# Shaping a Nanobody Against a Bacterial Thioredoxin

The target is a bacterial thiol reductase thioredoxin, from a family of small proteins known for thiol–disulfide exchange. The site in question combines a stretch of helix with neighbouring loops.

Target sequence: MKILNKYDDIMQFIENNAAVLLYFSGKNCSVCTVLKPKIKESFETHFPKIVLVEVPTDEALETTAKFGVFSLPTMILYIEKKEFLKRGRNMSVPLFVEEVKRVYELYFEDKK

Starting nanobody sequence: EVQLVESGGGLVQAGGSLRLSCVASGITTSSNITAWYRQPPGNERDWVATIYEDKTAYADSVKGRFTVSRDNAKNTLYLQMNSLEPEDTATYYCWDFHYEIWGQGTLVTVSS

Modelled complex:
């Protein structure tokens, strides 16, 4: 996963990439440690056109607040500069994958 | 059981100062990412400031006027509010990212 800390760098990255998943993590977050490899593995398998970005909250306090993140982990999916999905620690990975798949197919299966 | 209790709110004249406190009890970890939020009457909750160890971040609307600090020996988070404006009127909450809990809030009213 690419690591970005600054809000402006993340916004520029979202502008320059068709699809980005932000993964907000924390140093003392046990759920983040367990969920991160599951998300990485699922997205690498199913969504190769989505770029994964980790935002370590302990190094990115202002950024985390500007994205409206209140709990860890939080995942936010951007497609063509727009937020499509935002999910927290109580999410179901299989359900999240199905939600992302529907949007992914719309944007990337049409070959636009 | 972990609890956060805010105190120090009240009525203050514009241009005045207040210091808010947030005491954490029942915690087993210290030096967490902790934050102040505020909810103006009839509005959504807004981020104010975040602290983690020696790092701080502030919302643009409070930069230079508010200072967040923490005394880990007392498990207490502080918010020093200077040059208060009527727009600072809100219920102020502390938030702990590790325990993912809010305090009960303390009301600050700034009169013109």
């Amino acid at each position: 996963m690419k690591i970005l800390n600054k809000y402006d760098d993340i916004m520029q990255f979202i502008e320059n990439n068709a699809a980005v998943l932000l993964y907000f993590s924390g140093k003392n977050c046990s759920v983040c440690t367990v969920l991160k490899p599951k998300i990485k593995e699922s997205f690498e398998t199913h969504f190769p056109k989505i770029v994964l970005v980790e935002v370590p909250t302990d190094e990115a306090l202002e950024t985390t607040a500007k994205f409206g993140v209140f709990s860890l982990p939080t995942m936010i999916l951007y497609i063509e500069k727009k937020e499509f999905l935002k999910r927290g620690r109580n999410m179901s990975v299989p359900l999240f994958v199905e939600e992302v798949k529907r949007v992914y197919e719309l944007y990337f299966e049409d070959k636009k | 059981e972990v609890q956060l209790v805010e105190s120090g709110g009240g009525l203050v004249q514009a241009g005045g100062s207040l210091r808010l406190s947030c005491v954490a009890s029942g915690i087993t970890t210290s030096s967490n990412i902790t934050a102040w939020y505020r909810q103006p009457p009839g509005n959504e909750r807004d981020w104010v400031a975040t602290i983690y160890e020696d790092k701080t971040a502030y919302a643009d609307s409070v930069k230079g006027r508010f200072t967040v600090s923490r005394d880990n020996a007392k498990n207490t988070l502080y918010l020093q509010m200077n040059s208060l404006e009527p727009e600072d009127t809100a219920t102020y909450y502390c938030w702990d990212f590790h325990y993912e809990i809010w305090g009960q809030g303390t009301l600050v009213t700034v009169s013109s």

Residues are numbered sequentially along each chain, without an antibody numbering scheme. The structures and effects on binding described here are computed, so they are plausible estimates rather than measurements.

Initially, the nanobody's CDR1 and CDR2 loops meet the target between T57 and E62, with framework W47 resting against target E62 and A65. Binder Y37, W95, F97 and W102 gather around target F70.

## 1. Y52->R and K55->R

In CDR2, Y52 lies against target D58 and L61, while K55 forms a salt bridge with target E59. With arginine at both positions, the candidate is predicted to bind far more weakly than the starting design, which remains the current lead. No reliable binding geometry emerges, suggesting that extra positive charge near these acidic residues cannot replace the original contacts.

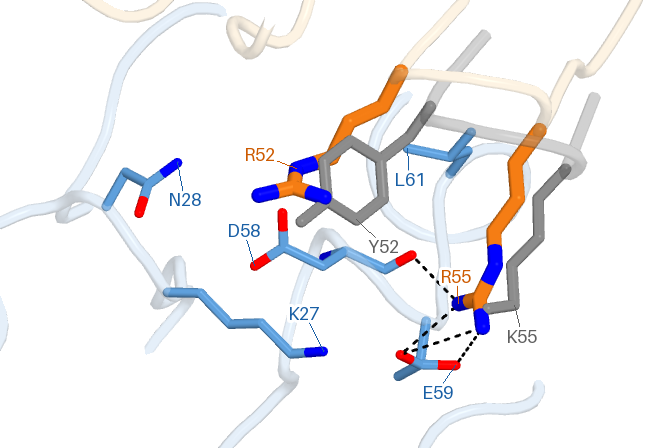
Y52->R and K55->R near target D58, E59 and L61, with old side chains gray, new ones orange and target residues blue. Only one of the repeated predictions is pictured each time, with dashes for its possible hydrogen bonds; the text goes by what most predictions agree on, which may be fewer bonds.

## 2. Y52->W

This edit enlarges the binder ring that touches target D58 and L61. The predicted loss is large, and the edit is dropped. The nanobody's placement becomes uncertain, perhaps because tryptophan's fused rings fit poorly in a space suited to one.

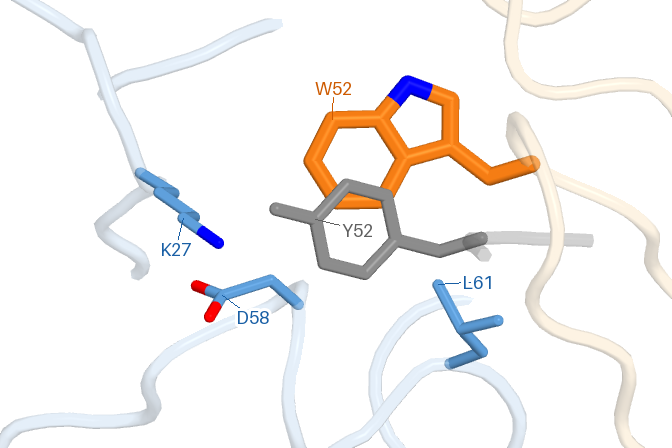
Y52->W beside target K27, D58 and L61.

## 3. T56->G and E100->D

T56 in CDR2 only grazes target L61, whereas E100 in CDR3 touches target S71 and pairs with target R89. Predicted affinity decreases sharply, so the current lead stands. There is no dependable structure to inspect. Aspartate may be too short for the salt bridge, or glycine may loosen CDR2.

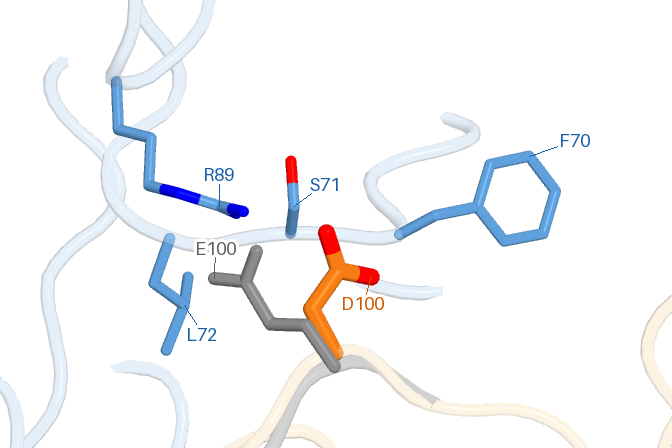
E100->D overlaid on the earlier design's pose, near target S71 and R89.

## 4. Y52->I and E100->L

Aliphatic side chains replace the tyrosine against target D58 and L61 and the glutamate paired with target R89. This candidate is a much poorer predicted binder and is set aside. Its contacts are unresolved, but leucine cannot form a salt bridge and isoleucine lacks a flat ring, and either could matter.

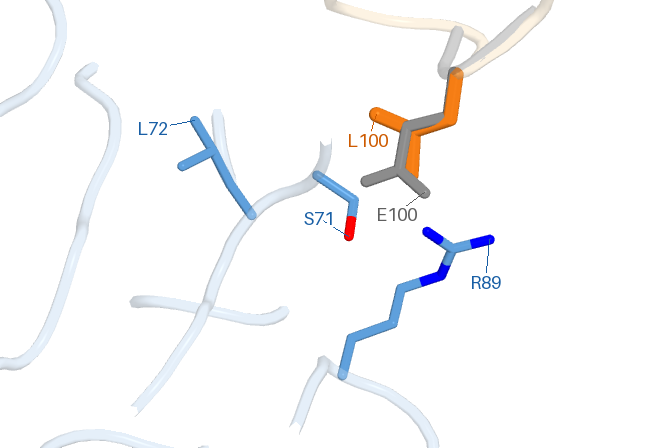
E100->L superimposed on the earlier design's pose, beside target S71, L72 and R89.

## 5. Y52->F and K55->R

The ring against target D58 and L61 loses its hydroxyl, and the lysine paired with target E59 becomes arginine. Together these edits are predicted to destabilize the complex greatly, and neither is kept. With no clear binding mode, the contacts cannot explain why such conservative changes cost so much.

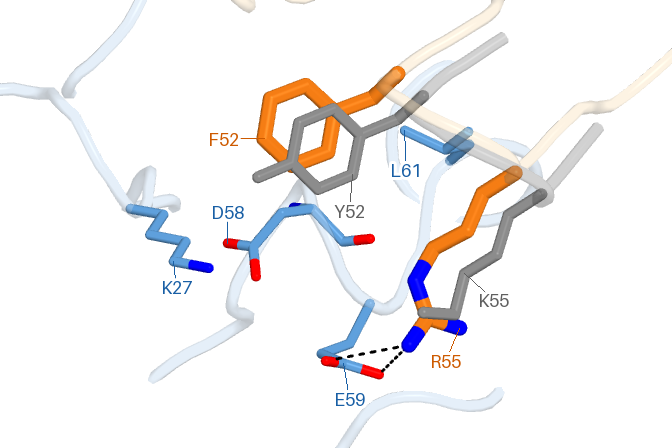
Y52->F and K55->R near target D58, E59 and L61.

## 6. Y52->T and T56->Y

Two CDR2 residues trade identities: Y52, which contacts target D58 and L61, and T56, which skims that same leucine. The result is a predicted loss, leaving the current lead unchanged. The arrangement is uncertain, but a tyrosine at 56 apparently does not substitute for one at 52.

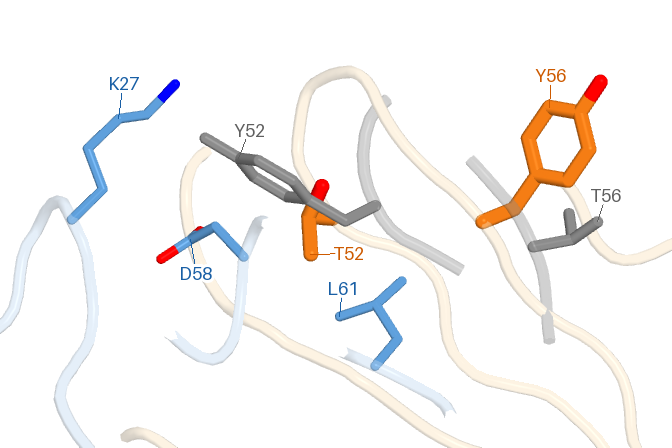
Y52->T and T56->Y with target K27, D58 and L61.

## 7. T50->L and A57->V

Binder T50 and A57 both touch L61 on the target helix, and the alanine also meets target E62. Enlarging both gives a far poorer predicted binder, which is discarded. It has no convincing fit, possibly because the added bulk holds CDR2 away from the helix.

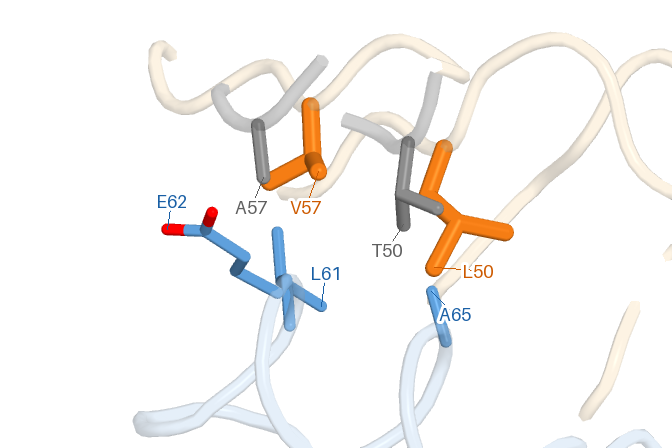
T50->L and A57->V facing target L61, E62 and A65.

## 8. Y52->M

Flexible methionine replaces the ring against target D58 and L61. Predicted affinity decreases, and tyrosine stays. The new contacts cannot be assigned, though a hydrophobic chain may lack the flat, rigid surface that suits this spot.

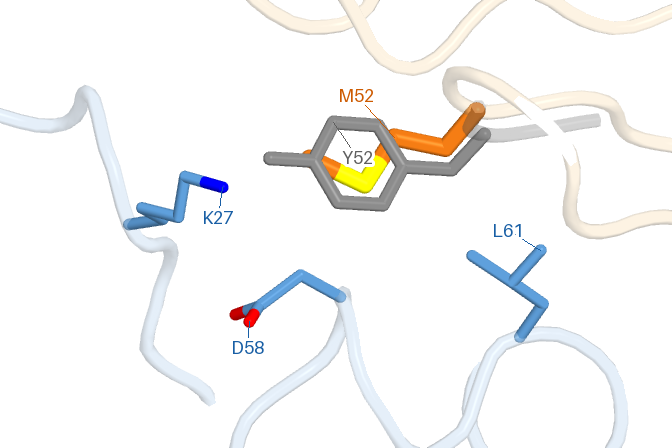
Y52->M alongside target K27, D58 and L61.

## 9. I33->Y

In CDR1, I33 sits against target T57, D58 and L61. With tyrosine here, the candidate is predicted to bind more tightly and becomes the current lead. Y33 contacts target T57 and L72, while binder K55 gains a hydrogen bond to the backbone of target D58. The longer side chain probably helps by spanning two target loops.

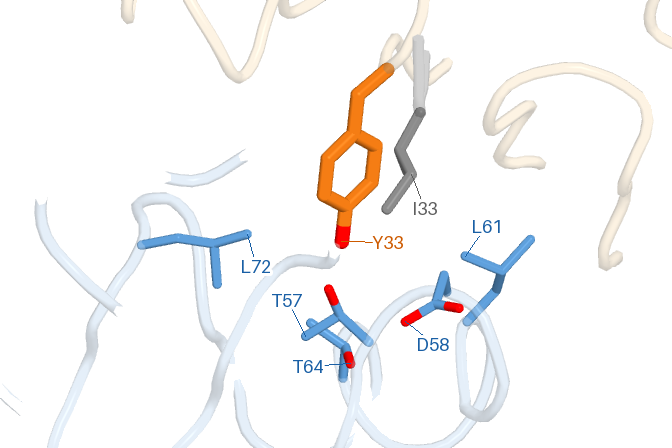
I33->Y among target T57, D58, L61 and L72.

## 10. Y33->R and H98->N

Binder Y33 touches target T57 and L72, while H98 in CDR3 has no consistent partner. The edited pair is predicted to bind more weakly and is not adopted. R33 instead hydrogen-bonds to the backbone of target N28, binder Y52 reaches target L72, and binder A57 loses target E62. The new polar contact may not repay the lost aromatic packing.

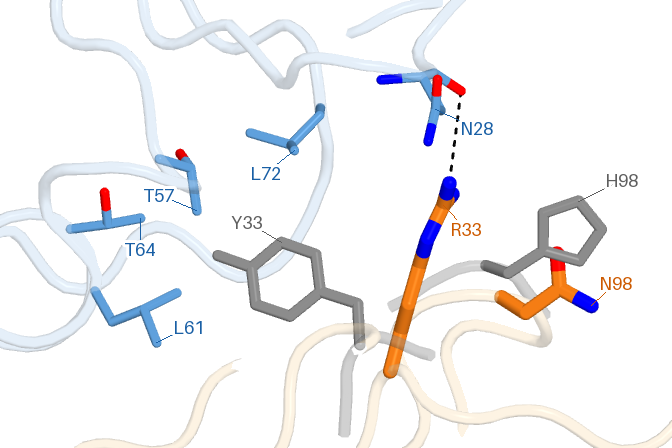
Y33->R and H98->N, shown with target N28, T57 and L72.

## 11. Y52->F and E53->Q

In the current lead, Y52 touches target D58 and L61 and hydrogen-bonds to the backbone of target K27. Its neighbour E53 hydrogen-bonds to target N28. Editing both brings a large predicted loss, so both are restored. No trustworthy structure results, but disturbing two polar contacts with one target loop may be responsible.

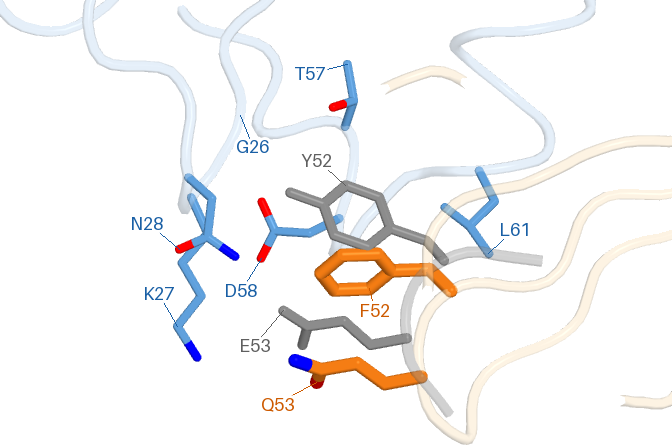
Y52->F and E53->Q near target K27, N28 and D58.

## 12. Y52->E and F97->T

These edits remove two rings, one against target K27, D58 and L61, the other in CDR3 against target F70. They are predicted to destabilize the complex severely and are abandoned. The binding geometry is undetermined. Glutamate may repel target D58, and threonine may cover too little of target F70.

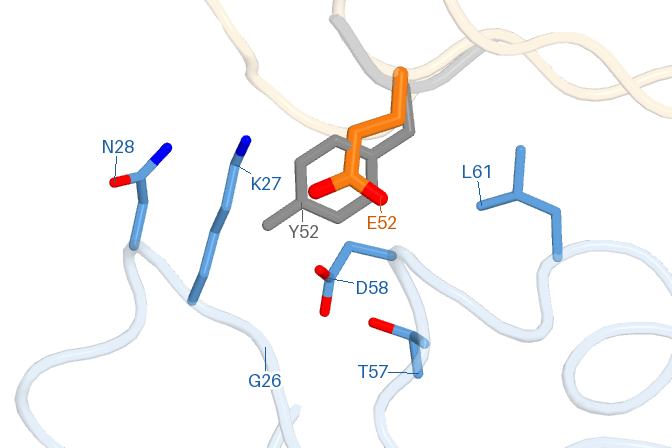
Y52->E beside target K27, D58 and L61.

## 13. F97->L and H98->N

Within CDR3, F97 rests on target F70, and H98 makes no lasting contact. This candidate is a better predicted binder, and both edits join Y33 in the current lead. L97 touches target F70, S71 and L72, while N98 stays unengaged and binder W95 loses its hydrogen bond to the backbone of target F70. Leucine may follow this loop's contour better, although its effect is not separated from that of N98.

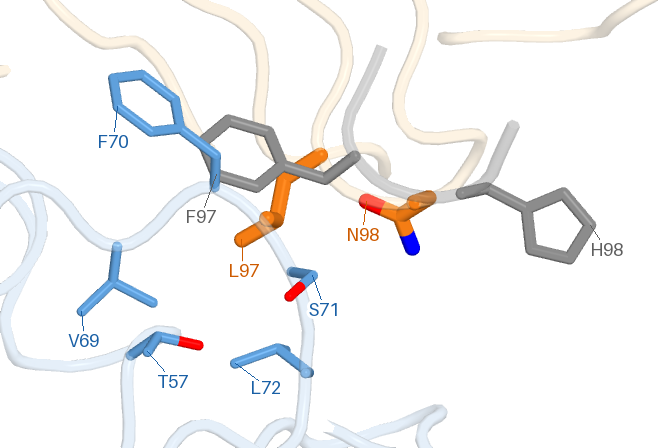
F97->L and H98->N by target F70, S71 and L72.

## 14. S31->G and Y52->F

S31 in CDR1 has no regular target contact, and Y52 now lies against target D58 and L61. Predicted affinity increases, and both edits carry forward. F52 keeps those contacts and adds target K27. Binder L97 reaches target T57, though binder K55 loses its hydrogen bond to the target backbone.

The same Y52->F edit accompanies predicted losses in candidates 5 and 11, so companion edits or the surrounding sequence seem to matter. Here the tyrosine has no hydrogen bond to the target to give up, and glycine may let CDR1 adjust.

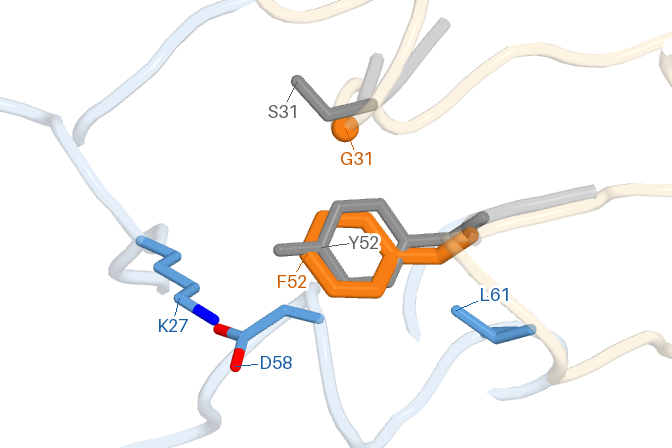
S31->G and Y52->F with target K27, D58 and L61.

## 15. N32->S and D54->T

Neither N32 in CDR1 nor D54 in CDR2 consistently touches the target. Changing them yields a predicted gain and a new current lead. The replacements also make no steady contact, but binder N98 gains a hydrogen bond to the backbone of target K27. The benefit may be indirect, through loop shape or less negative charge near target D58 and E59.

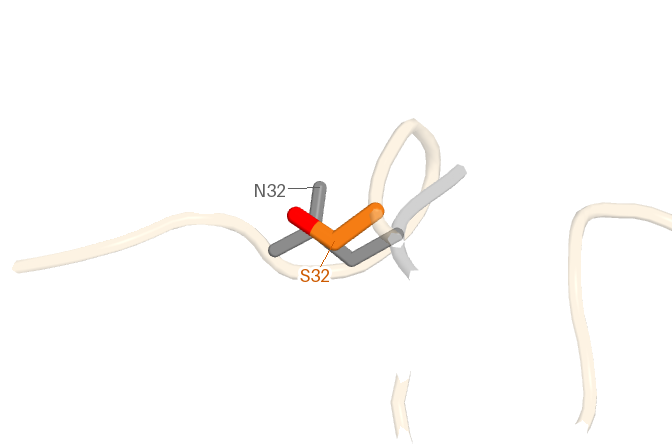
N32->S, with no target residue near enough to be drawn.

## 16. L97->V

Binder L97 now contacts target T57, F70, S71 and L72. With valine, the nanobody is predicted to bind far more weakly, so leucine is retained. No well-defined complex emerges. Valine is shorter and branches nearer the backbone, so it probably cannot span the same surface.

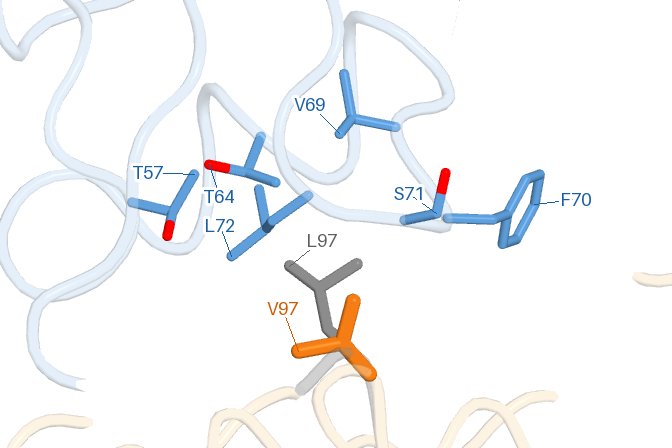
L97->V amid target T57, F70, S71 and L72.

## 17. Y33->F and F52->P

In the current lead, Y33 touches target T57, L61 and T64 and hydrogen-bonds to that leucine's backbone. Binder F52 meets target K27 and D58. Predicted affinity decreases steeply, and the edits are rejected. The new contacts are uncertain, but phenylalanine lacks the likely hydrogen-bond donor, and proline may distort CDR2 while removing its aromatic contact.

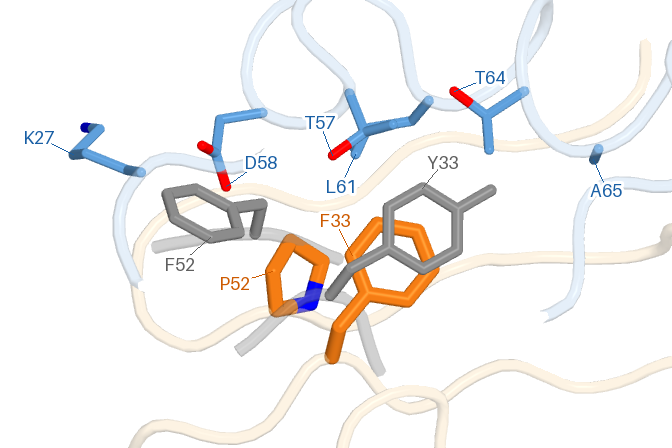
Y33->F and F52->P near target K27, D58, L61 and T64.

## 18. W95->V

At the base of CDR3, W95 presses against target F70. Valine makes a poorer predicted binder, so tryptophan remains. V95 scarcely reaches that ring, and binder L97 loses target T57. Binder Y33 shifts toward target G26, K27 and D58, giving up target T64 and its hydrogen bond to target L61. Tryptophan's bulk therefore seems to help position the wider interface.

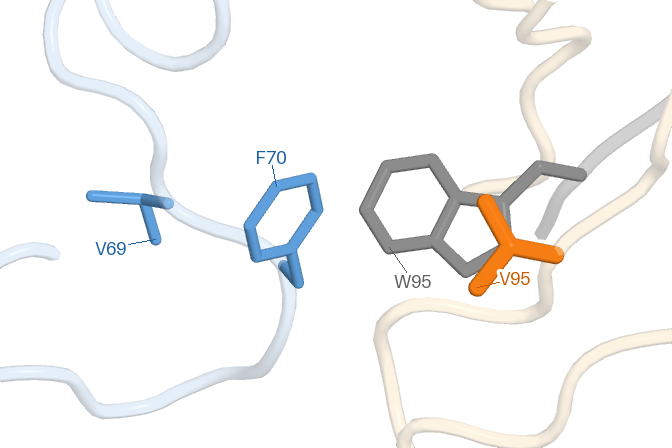
W95->V next to target V69 and F70.

## The resulting design and what the target favors

The best design is candidate 15, a far better predicted binder than the starting nanobody. It carries S31->G, N32->S, I33->Y, Y52->F, D54->T, F97->L and H98->N.

Final sequence: EVQLVESGGGLVQAGGSLRLSCVASGITTSGSYTAWYRQPPGNERDWVATIFETKTAYADSVKGRFTVSRDNAKNTLYLQMNSLEPEDTATYYCWDLNYEIWGQGTLVTVSS

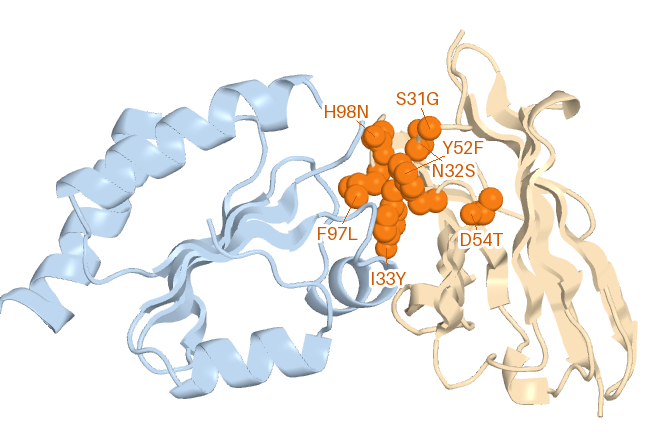
The whole final complex, with the target pale blue, the binder pale orange and side chains that differ from the start as orange spheres.

The predictions favor a hydrophobic cradle for target F70, built from binder Y37, W95, L97 and W102. Position 95 suits a large aromatic side chain, and 97 suits leucine, which reaches along the loop. Tyrosine is favored at binder position 33, where it meets target T57, L61 and T64, and it is the only predicted gain traced to a single edit. At binder position 52, a six-membered aromatic ring fares best, with phenylalanine's success depending on context. Small binder residues T50 and A57 lie against the helix beside W47.

Around this core, the modelled complex pairs binder E53, K55 and E100 with target K27, E59 and R89, respectively. Binder G31 and N98 add hydrogen bonds to the target's K27–N28 loop.

The predictions argue against valine at binder positions 95 and 97, and against tryptophan or methionine at 52. They also discourage enlarging 50 and 57, replacing Y33, or altering the three salt-bridging residues even conservatively, although those warnings rest on paired edits.